The target is a DNA primase/polymerase bifunctional N-terminal domain-containing protein from Nocardia puris.

Target sequence: MPEMSGFIGSCVTPHEVAYVYRERLGLPVDQNDVNLSVLTSDRLGVVEMPEPVGRLVSRHLPTAAVLGHPRRRQWRFLVRPSRVVIGELTARALAERGVITLAPDSRVPLPTSSHTGWYWITAPRRAPDTNTGTGSGSGSGVMVLPPSDQILNAAKSASYQALPLIPNREVRLP

Starting binder: MKIETNPYRDEDGILVLEIAIEEMVKVDGKLEKLYIFIFIYEDGSIEIYISLGKEYSLIIRIN

In silico complex, binder last:
């Protein structure tokens, strides 16, 4: 059993879970009472990929926050949207292998104490407040999110390594 | 045939030049998409990933 739900497992109500997400983890939880979710935006993005690909990516980026859905075999990496272009052909090839960046304003369900199917593989972390002696540090409390291009670049080779090798078939080039 | 070149730094900070190639090929009467990805690393190593359709792939590594 993953340990990722432990930090919300002591919460009794949806309000307590939402409080933990907003106040302890810095996630901008949608205030709609029927959903514990976040919306992707210019400050919070998601790169989705098949679980085998995600496992390889997370080995290289072990602090990246990752949601997993075991039944759908999908992992979602929380990212900072990047303006760095990864290449149109590369993006298309990744998408065909199931590696996609969710569009802005996409609703992303978050784990609750009970019933989303989504679990934290790696929980998000805020940068720690600096030492108690300083009281203020630049970047204190800022959520640590890798840029999306870093995740996508790691996924390039990972998406191929997660697939079996197969002998050639007859190929004709135009 | 579509070809792109994409320089970047990998997760270890190593400079990488990616060459991405896409081509449509006919296999048993059906069009399939051929991808070739070549990664040339700053240390001189090369990785080549080839895929045809959704089920065929090959990885070549040159040190």

Every structure and outcome here comes from computation, and none from measurement.

## Variant 1: L58W

We begin in the binder's fifth strand, where L58 has no lasting contact with the target. Tryptophan here is predicted to be neutral. It reaches the target's R169, apparently to little effect, so the starting design remains the parent, our best so far.

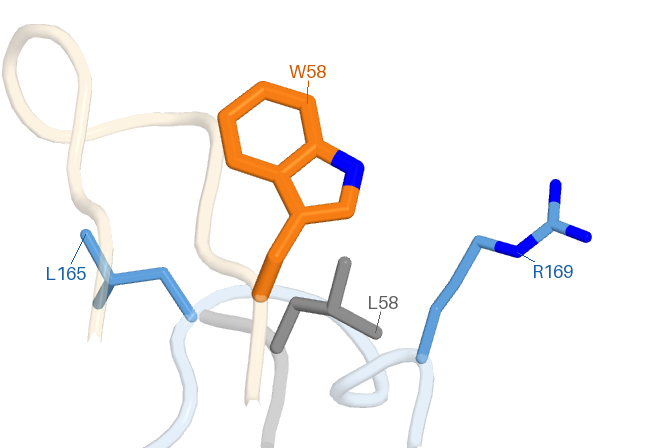
L58W, with the old side chain in gray, the new in orange, and target residues L165 and R169 in blue. Here and below, any dashes link polar atoms that lie close in one sampled model; the text counts only contacts that most of the models share.

## Variant 2: E11S

The binder's loop residue E11 rests against the target's H60 and hydrogen-bonds to it. With serine, predicted affinity rises, and we have a new parent. The binder shifts, and S11 hydrogen-bonds to target S82 and D149 while touching P147. Shedding a negative charge near the acidic D149 may be what helps.

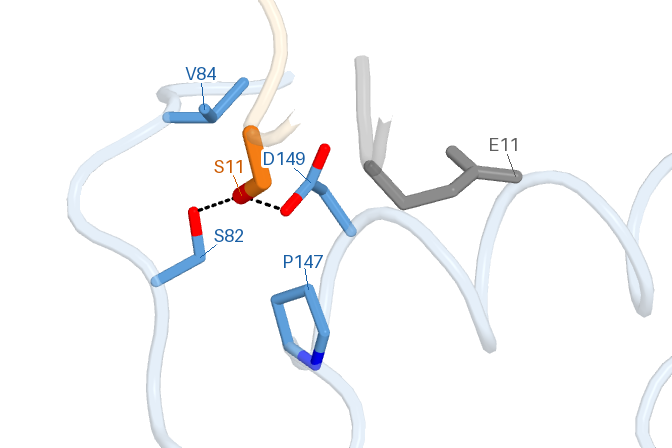
E11S near target S82, P147 and D149, with the old binder overlaid on the new pose.

## Variant 3: E18I

In the binder's second strand, E18 hydrogen-bonds to target T90. Isoleucine brings a large predicted loss, and we keep the parent. No reliable pose emerges, plausibly because a hydrocarbon side chain cannot accept that bond.

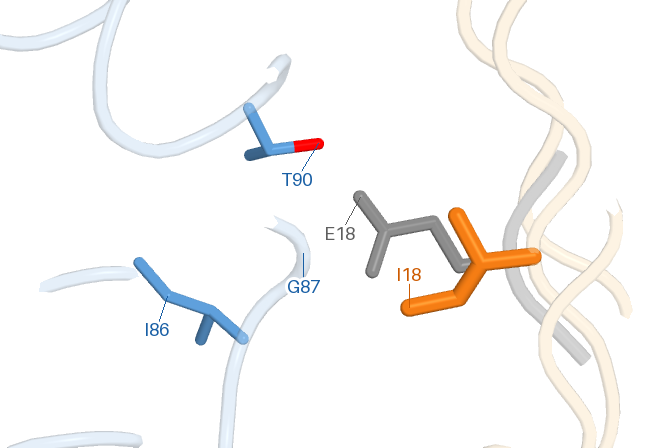
E18I on the parent's pose, beside target I86, G87 and T90.

## Variant 4: S11Y

Back in the loop, tyrosine replaces the serine that meets target S82, P147 and D149. Predicted affinity holds steady, so serine stays. The binder shifts again, with Y11 against target H60 and L61. Two quite different uncharged residues do about equally well, suggesting that losing glutamate matters more than serine's particular bonds.

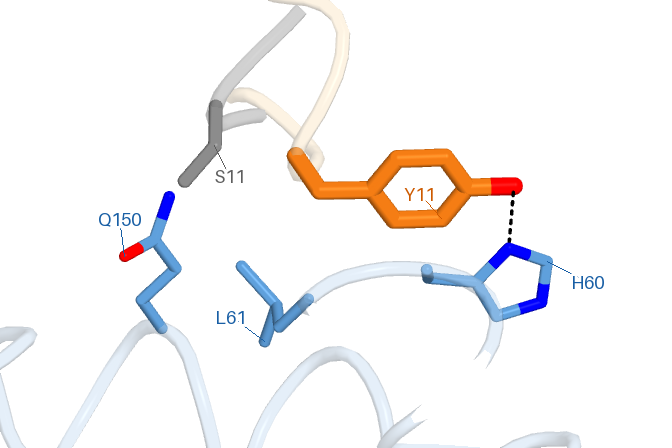
S11Y near target H60, L61 and Q150, with the old binder overlaid on the new pose.

## Variant 5: N6V+I50R

The binder's N6, in strand one, hydrogen-bonds to the backbone of target V85, while its I50, in strand four, only grazes target Y160. Together, these mutations are expected to hurt badly, and neither is kept. The complex becomes uncertain. The lost amide, the added charge or both could be responsible.

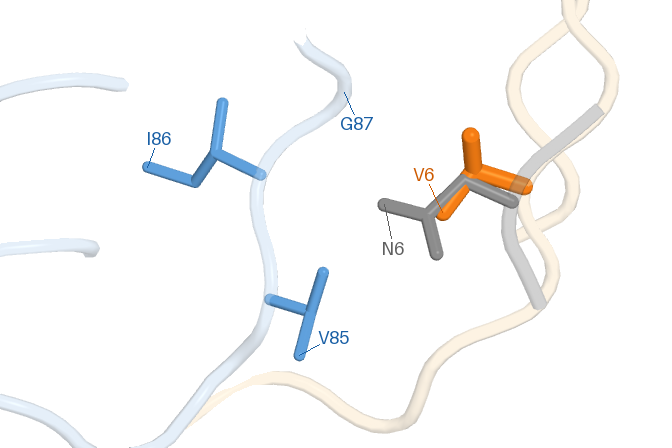
N6V beside target V85, I86 and G87.

## Variant 6: I59Y

In strand five, the binder's I59 leans on target Y160. Tyrosine leaves the modelled interaction about as strong, and the parent stands. The ring merely brushes target S157, Y160 and Q161, so its extra bulk seems to go unused.

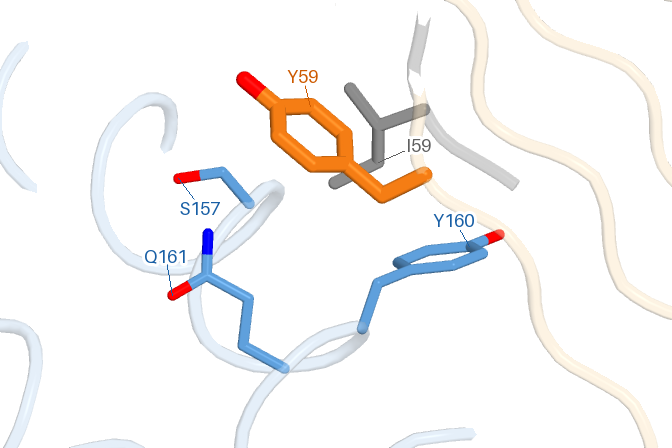
I59Y with target S157, Y160 and Q161.

## Variant 7: N6D

Now we change only the binder's N6, partner to the backbone of target V85. Aspartate is predicted to be strongly deleterious, so asparagine stays. The binder cannot be placed with confidence. Aspartate has nearly the same shape, but it is charged and cannot donate a side-chain hydrogen bond, which probably suits this stretch of backbone poorly.

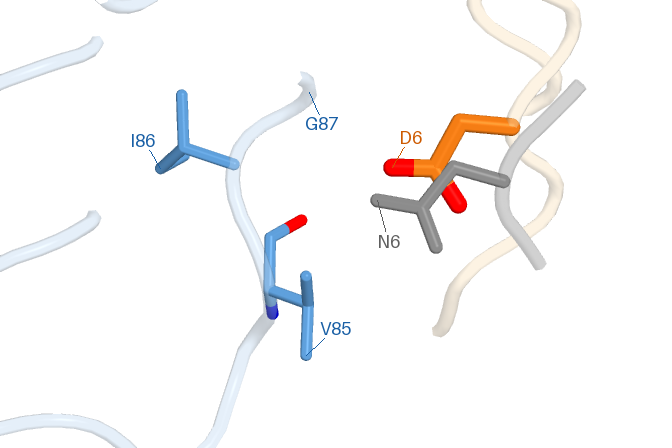
N6D alongside target V85, I86 and G87.

## Variant 8: K2N+I50S

The binder's K2, in strand one, touches target L89 and lies near the similarly charged R92; the binder's I50 skims target Y160. With both replaced, predicted affinity falls sharply, and we drop the pair. There is no dependable pose to inspect. Both variants that alter I50 fare badly, hinting at a structural role, but neither isolates it.

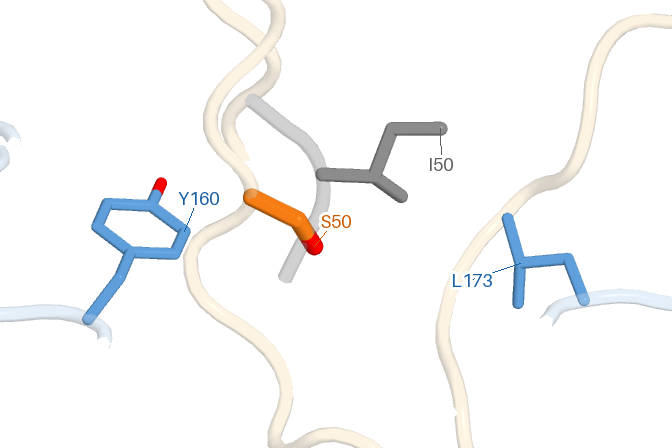
I50S on the parent's pose, with target Y160 and L173.

## Variant 9: E55D

The binder's E55, in strand five, makes glancing contact with target N168. Shortening it to aspartate is predicted to be neutral, and the parent is unchanged. D55 settles against target I166 and retains the charge, apparently an even trade.

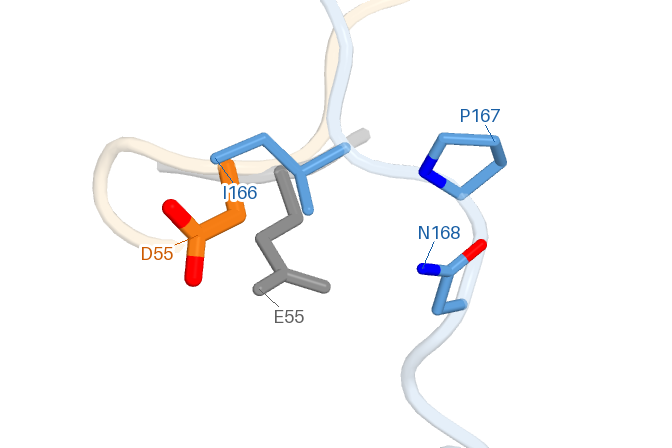
E55D near target I166, P167 and N168.

## Variant 10: Y49V+L58W

In strand four, the binder's Y49 lies across target K156, S157 and Y160, while its L58 just reaches target Y160 and V171. The modelled interaction gets weaker, so we set the pair aside. V49 retains only the Y160 contact, and W58 finds no steady partner. Since L58W alone is neutral on the earlier parent, losing tyrosine's broad ring is the likelier cause.

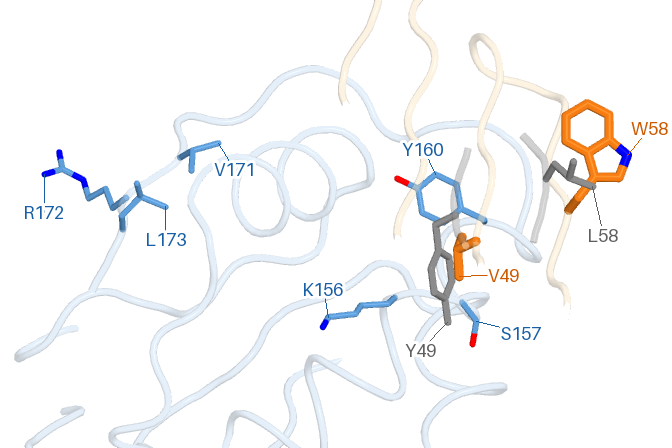
Y49V+L58W with target K156, S157, Y160 and V171.

## Variant 11: D43S+S57N

The binder's D43 sits in a loop without a regular target partner, and its S57, in strand five, touches target Y160. This pair gives a predicted gain and becomes the parent. S43 still has no steady contact, while N57 keeps Y160 and adds a hydrogen bond to target R97. That bond is an attractive explanation, but neither mutation is tested alone.

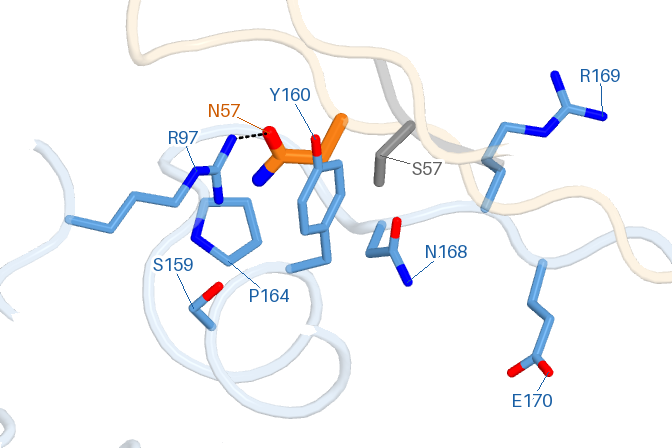
S57N among target residues including R97, S159 and Y160.

## Variant 12: S51Y

The binder's small S51, in strand four, also rests on target Y160. Tyrosine makes the modelled interaction much weaker, and serine stays. No trustworthy pose results; perhaps there is too little room for a ring.

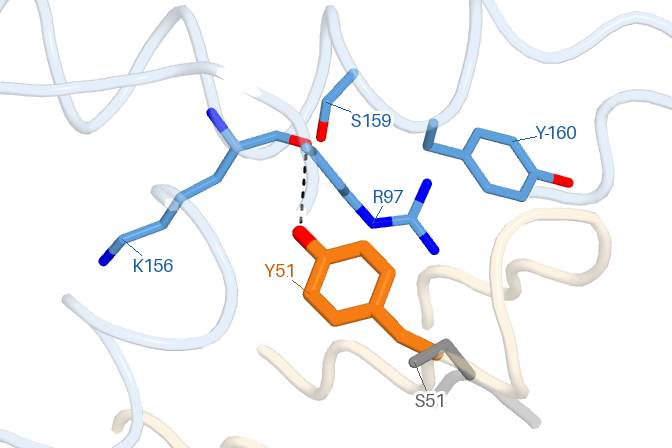
S51Y with target R97, K156, S159 and Y160.

## Variant 13: A20G

In strand two, the binder's A20 presses against target L89. Removing its methyl group is expected to help, and we carry glycine forward. G20 hardly meets L89, but binder N6 and E18 gain contacts with target G87, and binder E55 with target I166. The smaller residue may let the sheet settle closer.

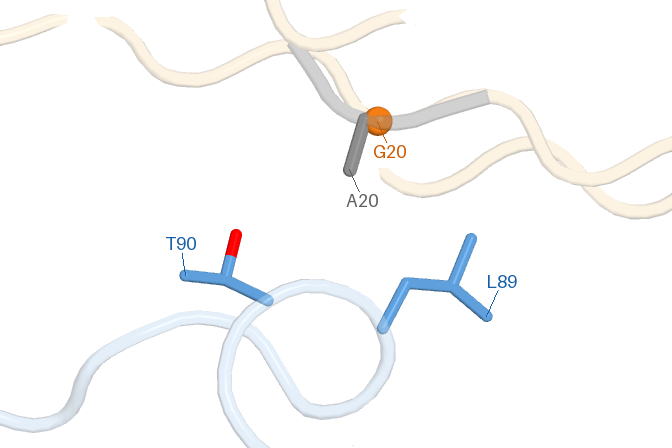
A20G beside target L89 and T90.

## Variant 14: E22K

Along the same strand, the binder's E22 touches target L89 and forms a salt bridge with R92, though it also lies near the target's acidic E96. Reversing its charge causes a large predicted loss, so glutamate remains. The pose becomes unreliable, probably because attraction to R92 turns into repulsion.

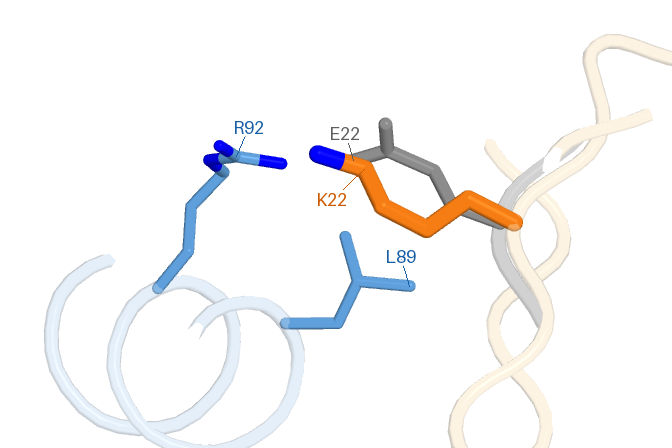
E22K on the parent's pose, near target L89 and R92.

## Variant 15: F37L

The binder's F37, in strand three, contacts L89, T90 and A93 on a target helix. With leucine, the modelled interaction gets stronger, making this the parent. L37 keeps only T90, and binder E22 is no longer close to target E96. Easier fit or reduced repulsion might contribute, though the contacts do not settle why.

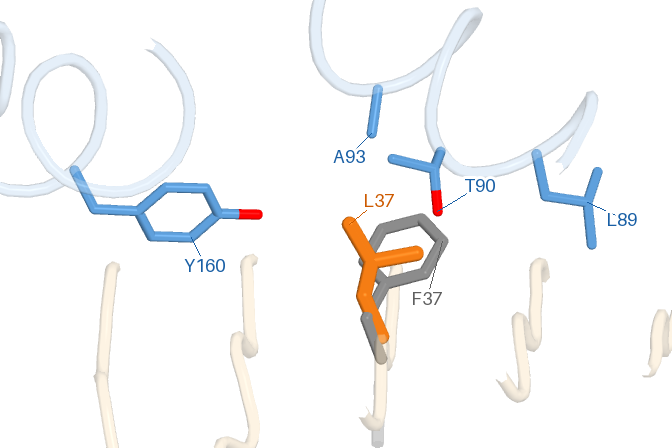
F37L with target L89, T90, A93 and Y160.

## Variant 16: I59K

In this parent, I59 touches target Y160 and E170, and its backbone pairs with target R169 and V171. Lysine leaves predicted affinity about level and is not adopted. K59 gains a hydrogen bond to target S157 as binder R61 loses one, so the changes may cancel.

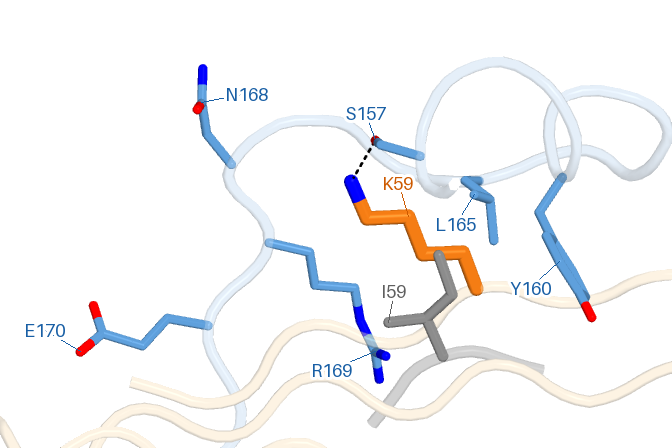
I59K near target S157, Y160, R169 and E170.

## Variant 17: E18L+Y35R

The binder's E18 now hydrogen-bonds to target T90 and the G87 backbone. Its Y35, in strand three, covers target R92, A93 and E96, hydrogen-bonding to the last. The pair is predicted to be highly deleterious, and the parent stays. No convincing pose is found. Losing E18's bonds could suffice, as E18I suggests, though arginine beside target R92 may also hurt.

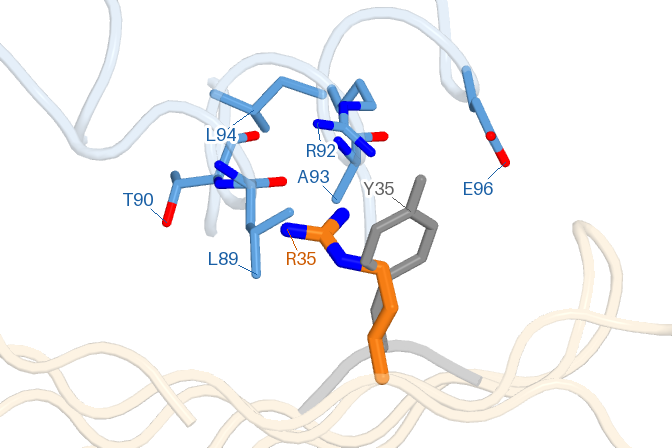
Y35R on the parent's pose, with target R92, A93 and E96.

## What this target wants

The best design carries E11S+A20G+F37L+D43S+S57N, a large predicted gain over the start.

Its sequence: MKIETNPYRDSDGILVLEIGIEEMVKVDGKLEKLYILIFIYESGSIEIYISLGKEYNLIIRIN

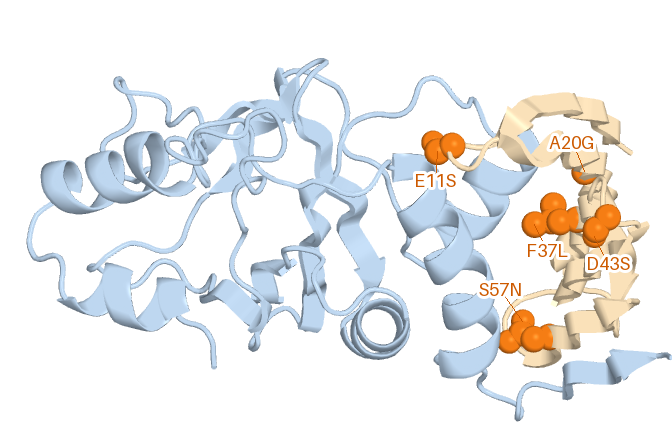
The whole complex, with the target in pale blue, the binder in pale orange and the mutated side chains as orange spheres.

The predictions favor specific polar partners for the target's V85 to R92 stretch: asparagine at binder position 6 and glutamates at 18 and 22. Nearby, they prefer less bulk, with glycine at 20 and leucine at 37. Against target Y160, they favor a small residue at binder position 51 and probably a broad aromatic at 49. Loop position 11 does better uncharged, and binder S43 and N57 are favored as a pair.

The modelled interface also includes binder Y35 against target E96, and backbone pairing of binder I59 and R61 with the target's R169 to L173 strand, though their individual contributions are untested. The side-chain swaps tried singly at binder positions 55, 58 and 59 make little predicted difference. The clearest things to avoid in the binder, according to the predictions, are an acid at 6, a hydrophobic residue at 18, a positive charge at 22 and a bulky ring at 51.